The target was a DUF1102 domain-containing protein from Halapricum desulfuricans: MYRERTATRRTVLGAVGAATVAGTSGCTDILGGGEPVTVRWTLEEVGSDEPLTDGREQELDPGSYFSDGFEIVETTEVAYSIEVLEGPNVNVFVLDERNQDAFDDDEEFTAIEESISIGVSFTEHPGIELDPGTYALIILNGDGEPENA

The starting design was a helical minibinder of 81 residues: SIEELLNAKGPEEMSDEELIYLTKAAVERAKYLYKQGRPEDEEEIERLFSVARRGMRELYRRHKDTEAYKNGEGGNIDKLQ

This is the structural model for those sequences.
């Protein structure tokens, strides 16, 4: 079971190419502040040996995020593992299709409540029950959070 | 040490305090080795992360019905209790 609340994503607008745009107010260390992160992850259905999505050494510039979509065909439990190999902690959460659109449009969004990990460098996160639908795993190198964080 | 605990017993026989130590120590060492960038350490890095995942999974198994885990805070060992 999961819960949703509406959120605004204004601070999450990291976007593709953040390394070249890396402007934050004040100062830059690419040009603006923050540090890149190197992360790896897996997301899988509990009981399956094949991941729904995974990545071994994904680099995320400051303010940028990774998004990977997946489909659930029958109500099931999923789990993810996140390991930050270098750099700052990340925010991680799962969005359903409507909230992916809100996230992309810089509008209020909510995440699957049981999926939310804020400010983590290592997590093993089981216990995420998803009904059939289209979802995305988000890994964010930045301060943005869903409203229900 | 990590190896002393692992040689003595499996995760299911460890206390919560031992599991937390094991998990944190394994992650810290894996990150240290990763930063050194030596190819010969790759296998050990994976082993250490596997140890940390096992420790965290056992903590989850024990505490999954507590308020903290039910509220989506699972996997953050500093929030156990």
């Amino acid at each position: 079971m999961y819960r949703e609340r509406t959120a605004t994503r204004r601070t999450v607008l990291g976007a593709v190419g953040a390394a070249t745009v890396a402007g934050t107010s004040g100062c830059t260390d690419i040009l603006g502040g923050g540090e890149p992160v190197t992360v790896r992850w897996t997301l899988e259905e509990v009981g399956s040996d094949e991941p729904l999505t995974d990545g071994r050494e994904q680099e995320l510039d400051p303010g940028s995020y990774f998004s990977d979509g997946f489909e659930i065909v029958e109500t099931t439990e999923v789990a993810y593992s996140i390991e930050v190999l270098e750099g700052p902690n990340v925010n991680v959460f799962v969005l359903d299709e409507r909230n992916q659109d809100a996230f992309d449009d810089d509008e209020e969004f909510t995440a699957i409540e049981e999926s939310i990990s804020i400010g983590v460098s290592f997590t093993e996160h089981p216990g995420i029950e998803l009904d059939p639908g289209t979802y995305a795993l988000i890994i964010l190198n930045g301060d943005g959070e869903p409203e229900n964080a | 040490s990590i190896e002393e605990l692992l040689n003595a017993k499996g995760p299911e026989e460890m206390s919560d305090e031992e599991l937390i130590y094991l998990t944190k120590a394994a992650v810290e060492r894996a990150k240290y080795l990763y930063k050194q960038g030596r190819p010969e350490d790759e296998e050990e890095i994976e082993r250490l992360f596997s140890v940390a995942r096992r420790g965290m999974r056992e903590l989850y198994r024990r505490h999954k019905d507590t308020e903290a885990y039910k509220n989506g805070e699972g996997g953050n060992i500093d929030k156990l209790q």

The site lay mainly on the target's β-strands, where the nonpolar side chains of F122, L85 and P126 were exposed among the acidic E57, E83, E86 and E124 and the basic R40. The binder met it with V27 and Y34 from helix 2 and with one face of helix 3, running from E46 to Y60. All structures and binding changes described here are computational predictions, not experimental observations.

## Trial 1: Positions 10, 23, 54 and 74

G10K, T23I, R54A and G74Q together ranked better than the start, and the variant became the working design. In helix 2, T23 had only grazed target F122, whereas the larger, nonpolar isoleucine settled against the ring. The other three positions made no lasting target contact before or after, although binder R53 no longer sat close to the like-charged target R40. Better burial of F122 is a plausible explanation, but no substitution was tested alone.

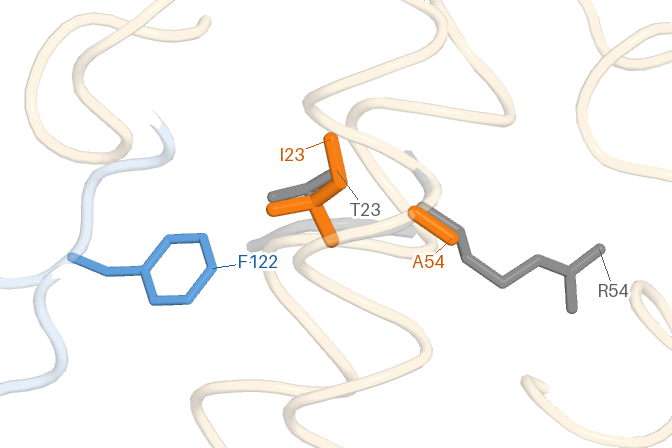
T23I and R54A near target F122, with old side chains in gray, new ones in orange and target residues in blue. The close-ups each come from a single predicted structure, whose polar contacts are dashed; some don't hold up in repeat predictions, and the text doesn't count them.

## Trial 2: Positions 27, 49, 52 and 57

The combination of V27I, F49Y, A52D and R57W was predicted to be very damaging. Binder V27, F49 and A52 had all touched target F122, and R57 had formed a salt bridge with target E124. The variant could not be placed reliably, so its contacts are unknown. A carboxylate beside the phenyl ring and the loss of an ion pair are both reasonable suspects.

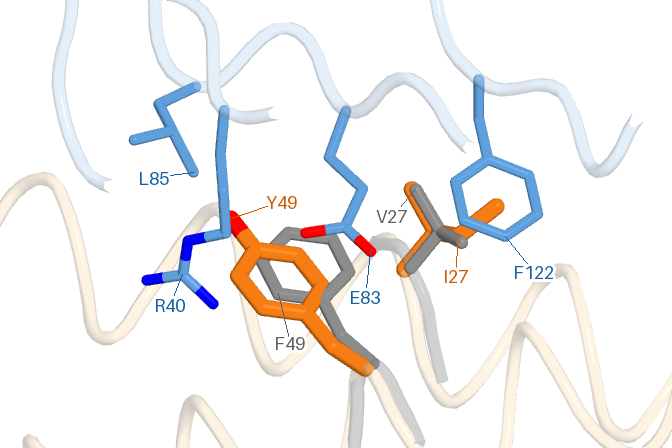
F49Y and V27I laid onto the earlier pose, with target R40, E83, L85 and F122.

## Trial 3: Position 29

R29E was predicted to be tolerated, ranking about level with the working design, and was not kept. Neither side chain at this helix 2 position engaged the target, which probably explains why reversing the charge mattered so little. A new hydrogen bond from binder Q74 to target H125 brought no evident benefit.

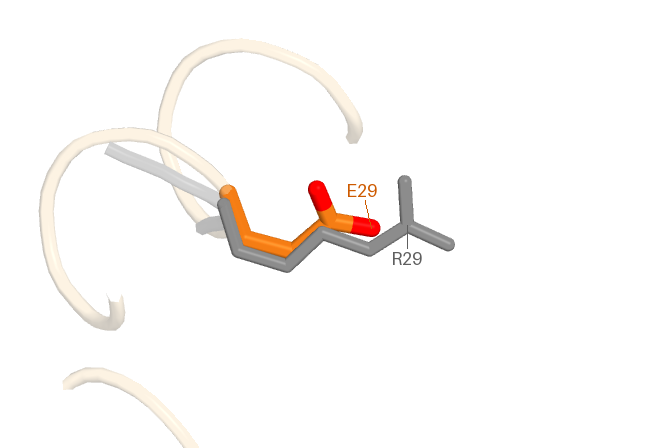
R29E, with no target residue close enough to be drawn.

## Trial 4: Positions 23, 35, 60 and 77

With I23M, K35W, Y60H and I77A, the design ranked far worse. Binder I23 and I77 had both rested on target F122, with I77 also making a backbone hydrogen bond to it. Y60 had covered target P126, while K35 only brushed target E86. No dependable pose emerged for the variant. Shrinking I77 and Y60 may have removed useful nonpolar surface, but the causes cannot be separated.

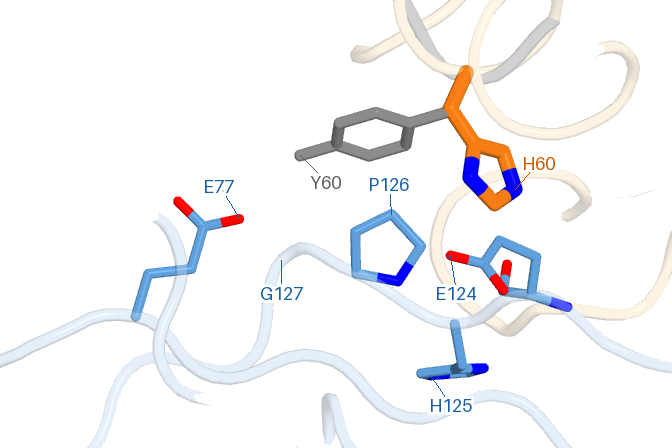
Y60H laid onto the earlier pose, near target E124, H125 and P126.

## Trial 5: Position 63

For H63F alone, the predicted effect was negative. Neither histidine nor phenylalanine at this helix 3 position held any contact with the target. Binder E42 gained a salt bridge to target R40, which would ordinarily help, so the contacts do not explain the decline.

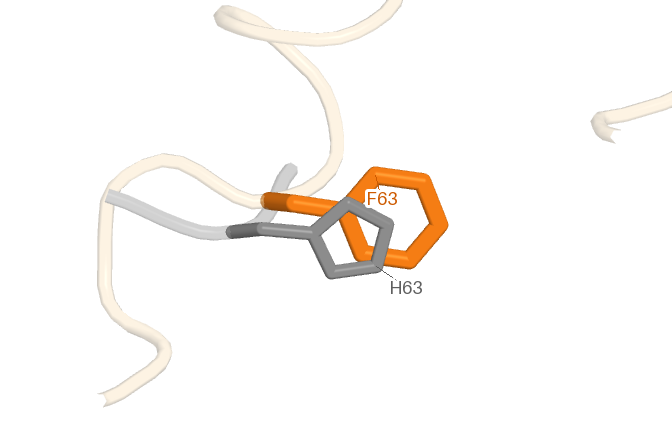
H63F, with no target residue near enough to show.

## Trial 6: Positions 34, 53 and 57

A variant carrying Y34K, R53H and R57H was inferior by the score. Binder Y34 had spanned target E57, L85 and E86 and hydrogen-bonded to E57; lysine retained only L85. H53 replaced a salt bridge to target E83 with a hydrogen bond, and H57 scarcely reached target E124, the former partner of R57. Histidine is shorter than arginine and mostly neutral, so it is probably a poor match for these carboxylates.

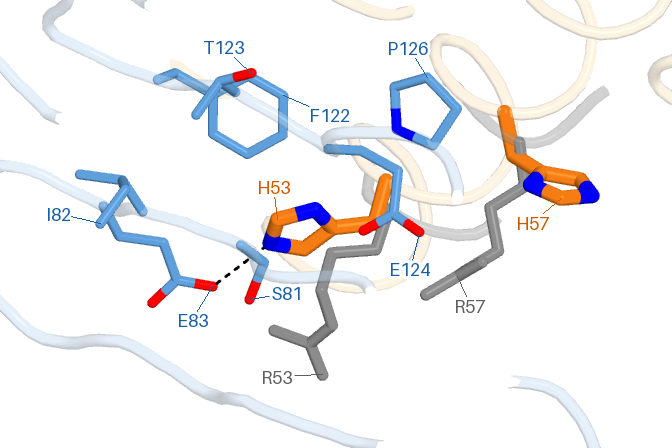
R53H and R57H beside target E83, F122 and E124.

## Trial 7: Positions 6, 56, 63 and 65

L6V, M56G, H63F and D65G were jointly predicted to be very harmful. Only M56 had been at the interface, lying across target F122 and E124, and glycine left just a glancing contact with E124. Binder F49 also lost F122, and Y34 stopped leaning on target E57. New contacts from binder Y69 and G75 did not compensate. Removing the methionine plausibly opened a cavity and loosened helix 3, though this was not isolated.

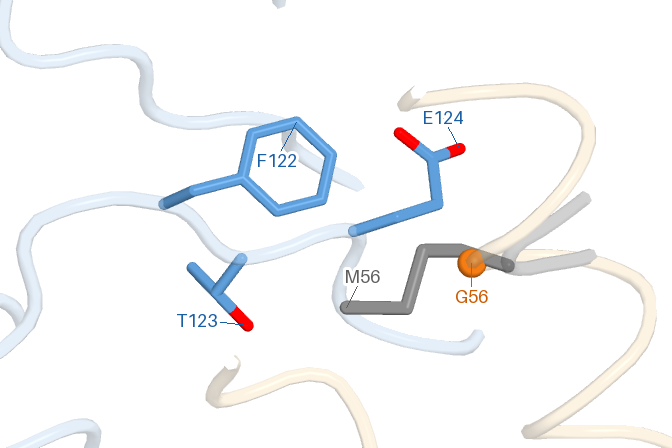
M56G next to target F122, T123 and E124.

## Trial 8: Positions 27, 46 and 75

The set V27A, E46L and G75I ranked worse. Alanine at 27 no longer reached target F122, and leucine at 46 could not keep the glutamate's salt bridge with target R40. In the binder's C-terminal loop, I75 lost the backbone hydrogen bond that glycine had made to target T123, while binder N76 left target V120. Each substitution gave something up, and any of them could have contributed.

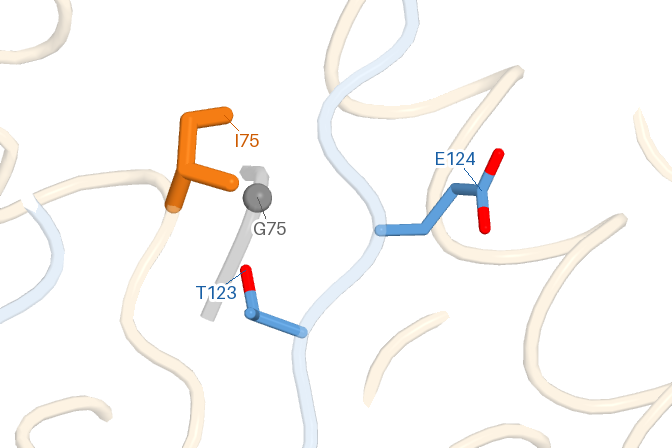
G75I near target T123 and E124.

## Trial 9: Positions 6, 65 and 75

Combining L6V, D65G and G75L was predicted to be strongly advantageous, and all three entered the working design. Binder L75 preserved the backbone hydrogen bond to target T123 and laid its side chain against target H125. Elsewhere, binder M56 reached T123, R57 reached target P126, and E42 paired with target R40.

Positions 6 and 65 stayed off the interface, making leucine the most direct candidate, although indirect effects cannot be excluded. Unlike the β-branched isoleucine of trial 8, it may have added surface without disturbing the loop's backbone.

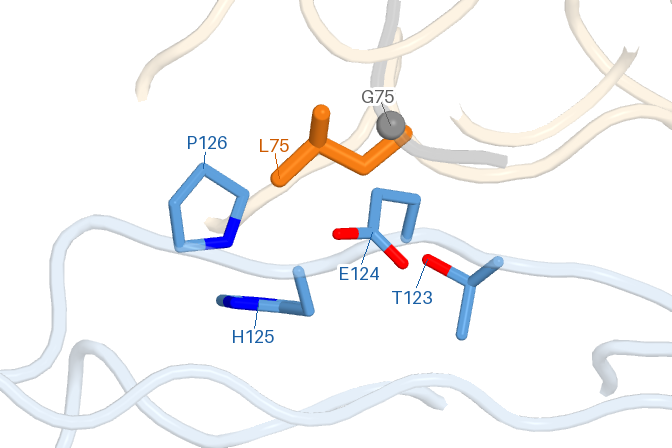
G75L alongside target T123, E124, H125 and P126.

## Trial 10: Positions 53, 57 and 71

R53H, R57Y and N71H had a negative predicted effect. Binder H53 hydrogen-bonded to target E83 and E124 but lacked the arginine's salt bridge, Y57 barely reached E124, and H71 only skimmed target E113. Binder L75 also lost target H125. As in trial 6, replacing both arginines cost both ion pairs, suggesting that neutral hydrogen bonds were an inadequate exchange on this acidic surface.

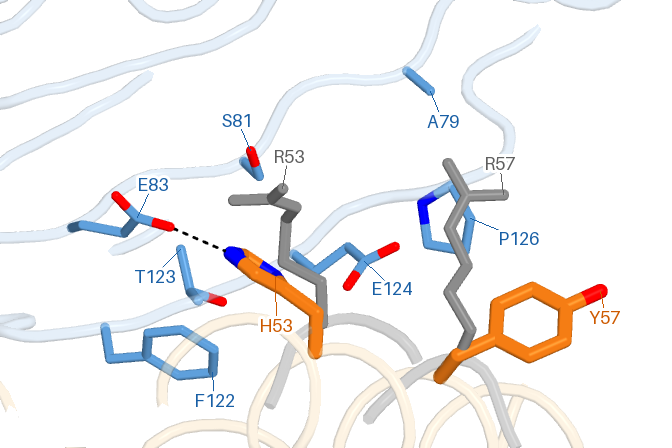
R53H and R57Y with target E83, F122, E124 and P126.

## Trial 11: Positions 34, 71 and 75

Y34N, N71F and L75S gave a design that was far inferior by the score. The pose shifted. Binder N34 touched target L85 and hydrogen-bonded to its backbone, but abandoned target E57 and E86. S75 lost target T123 and H125, and F71 only brushed target I116. Small polar residues at 34 and 75 may have left both ends of the interface poorly anchored.

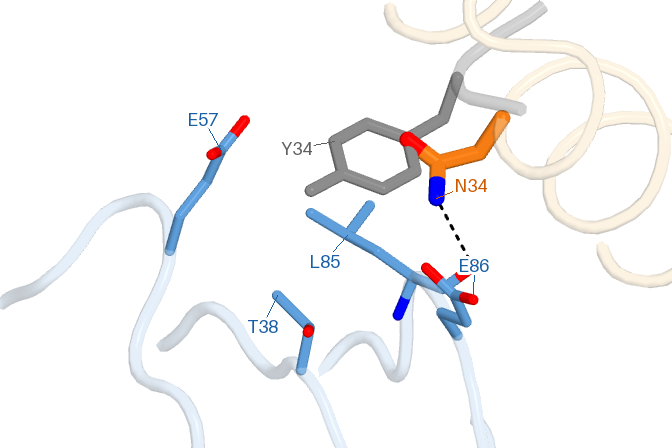
Y34N among target T38, E57, L85 and E86.

## Trial 12: Position 29

R29E, now made on the newer working design, was predicted to be harmless but no improvement, so arginine stayed. Once more, neither residue had a persistent partner on the target. The position appeared indifferent to the sign of its charge.

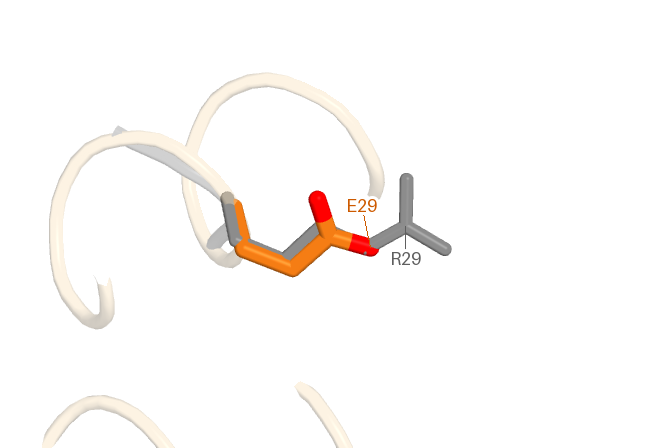
R29E, with no target residue within drawing distance.

## Trial 13: Position 34

On its own, Y34I ranked far worse. Isoleucine kept the contact with target L85 but lost E57 and E86, including the hydrogen bond to E57. Binder E42 and R57 also lost their contacts with target R40 and P126, respectively. Lysine and asparagine had likewise retained only L85, so the position seems to need tyrosine's reach, broad ring and hydroxyl, rather than hydrophobicity alone.

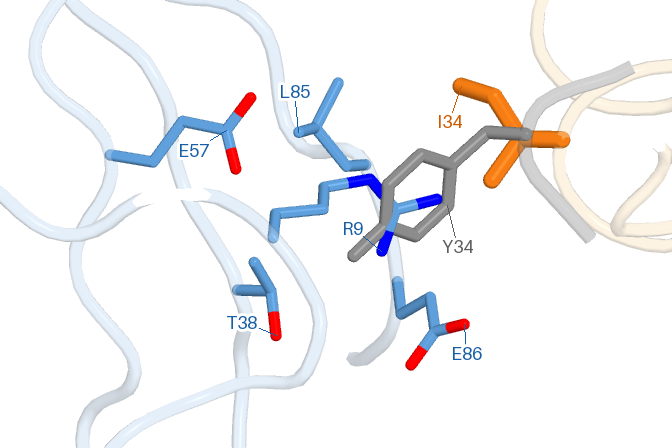
Y34I facing target E57, L85 and E86.

## Trial 14: Positions 56, 57, 60 and 75

Together, M56R, R57A, Y60M and L75Q were predicted to be highly damaging. Binder R56 stayed on target F122 and hydrogen-bonded to T123 and the backbone of E124, but A57, M60 and Q75 all lost their hold on the target. The pose moved, and binder N76 and I77 lost their hydrogen bonds to the target backbone. New contacts from helix 2 apparently could not offset the weakened grip on target E124 through P126.

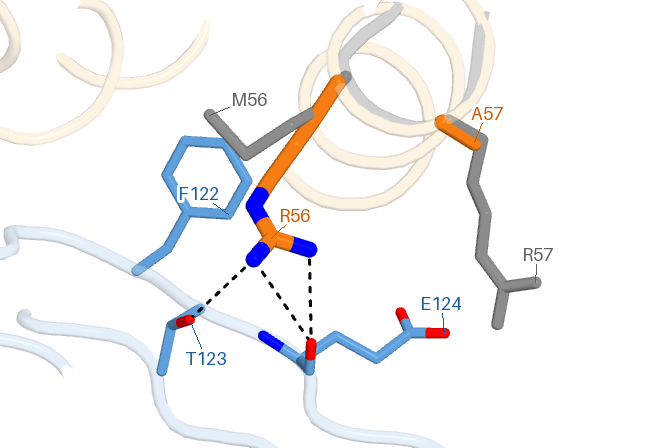
M56R and R57A, with the old binder laid onto the new pose, near target F122, T123 and E124.

## Trial 15: Positions 27, 53 and 75

The predicted effect of V27Y, R53V and L75T was strongly negative. Binder Y27 still touched target F122 and added hydrogen bonds to the backbone of target V84 and S121. However, V53 lost the salt bridge to target E83, and T75 kept backbone hydrogen bonds without covering target H125. The pose shifted and binder F49 came off F122, perhaps because tyrosine crowded a space that had suited valine.

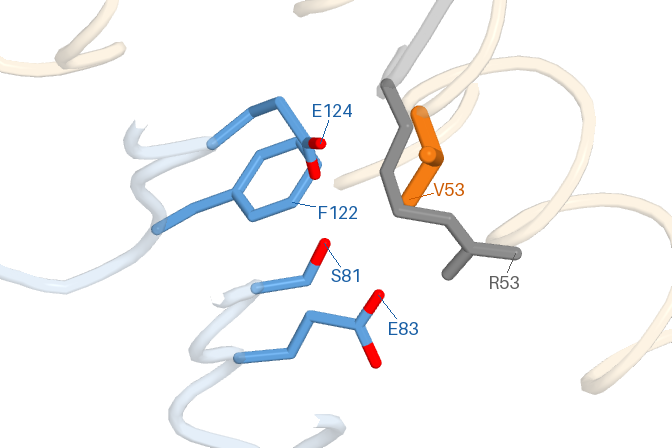
R53V with target S81, E83, F122 and E124.

## Trial 16: Positions 42, 49 and 78

E42D, F49N and D78Q left the design far inferior by the score. The binder was modelled in a different place, with D42 pairing with target R10, N49 against target V12 and L13, and Q78 just touching target G17. F49 had bridged target E83, L85 and F122, and D78 had hydrogen-bonded to target N89. Losing that central aromatic ring may have been what dislodged the binder, though the other substitutions could share responsibility.

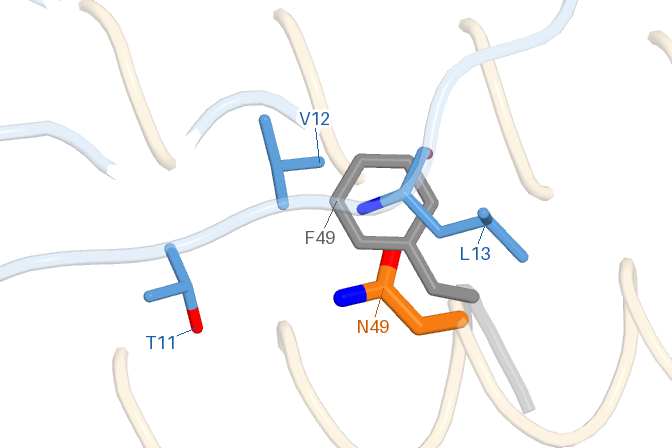
F49N, with the old binder laid onto the new pose, beside target T11, V12 and L13.

## Trial 17: Position 56

The single substitution M56W was predicted to be harmful. Tryptophan touched the same target residues as methionine, F122, T123 and E124, and added a hydrogen bond to the E124 backbone. Binder K31 gained contacts too, but R57 lost target P126, L75 lost its hydrogen bond to T123, and E42 parted from target R40. The rigid indole probably displaced neighbours that the flexible methionine had accommodated.

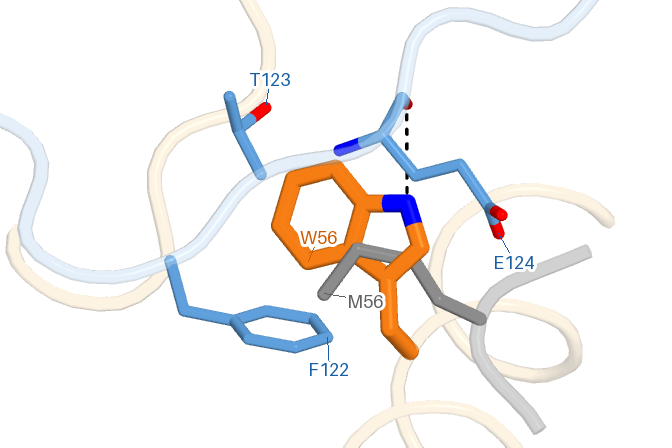
M56W against target F122, T123 and E124.

## Trial 18: Positions 49, 57 and 71

With F49L, R57W and N71D in place, the design ranked much worse. Binder L49 kept target E83 and F122 but fell short of L85. W57 still lay against target E124 and P126, with a hydrogen bond replacing the salt bridge, and D71 stayed clear of the target. Binder I23 lost F122, and L75 lost target H125. A smaller residue at 49 and a neutral one at 57 were both plausible liabilities.

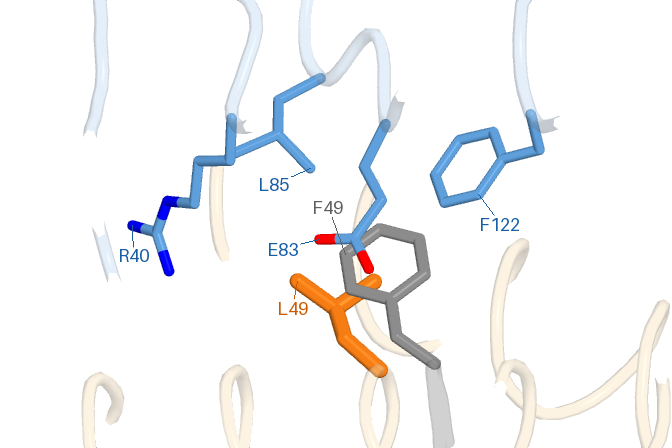
F49L with target R40, E83, L85 and F122.

## Trial 19: Position 63

H63F, applied to the current working design, was predicted to be helpful and was kept. Position 63 still made no lasting target contact, but binder Y60, one turn away, now lay against target H125 and hydrogen-bonded to it. Meanwhile, binder E42 lost target R40, R57 lost P126, L75 lost its hydrogen bond to T123, and R53 again approached R40.

These mixed changes do not clearly explain the gain. The same substitution ranked worse in trial 5, so its effect may depend on the changes since made at positions 6, 65 and 75.

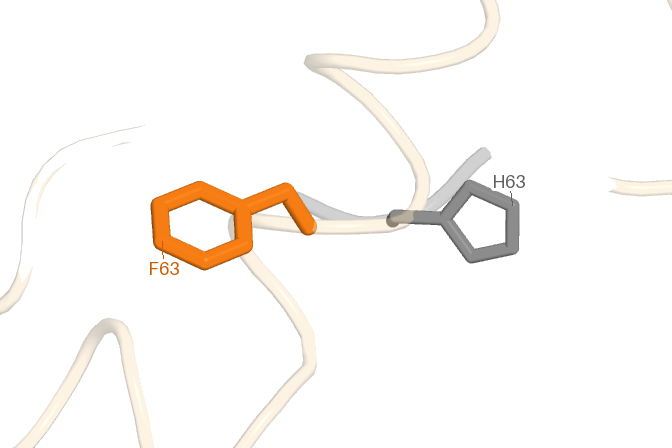
H63F, with no target residue close enough to appear.

## The resulting design

The design from trial 19 was the best overall. It carried L6V, G10K, T23I, R54A, H63F, D65G, G74Q and G75L, ranked far better than the start, and had a confidently predicted interface.

Its sequence was: SIEELVNAKKPEEMSDEELIYLIKAAVERAKYLYKQGRPEDEEEIERLFSVARAGMRELYRRFKGTEAYKNGEQLNIDKLQ

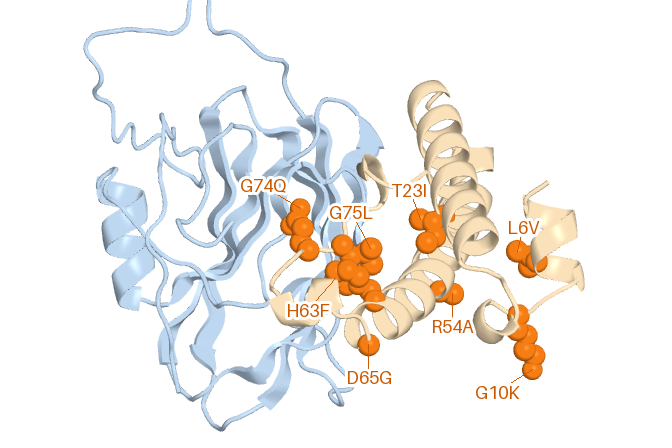
The final complex, with the target in pale blue, the binder in pale orange and side chains that differ from the start as orange spheres.

## What the target asks of a binder

The predictions favor a close-fitting nonpolar cradle for target F122, built from binder I23, V27, F49, A52 and M56. Position 49 appears to need a ring broad enough to reach target L85 as well, and position 56 suited methionine better than bulky tryptophan. Tyrosine at 34, spanning target E57, L85 and E86, has the clearest support from a single substitution.

Around that core, the predictions favor complementary charges: binder R53 for target E83, R57 for E124, and E46 for R40. Binder Y60 covers target H125 and P126, while Q74, N76 and D78 hydrogen-bond along target I118 to S121. Leucine at 75 accompanied the largest gain, although its contacts did not persist in the final model. Phenylalanine at 63 helped in only one background, and either charge was tolerated at 29.

The changes to avoid, mostly judged in combination, are shrinking the side chains at 34, 49 and 56, crowding target F122 or placing a carboxylate beside it, and neutralizing the two arginines. Extra hydrogen bonds did not rescue designs that had given up this predicted fit of shape and charge.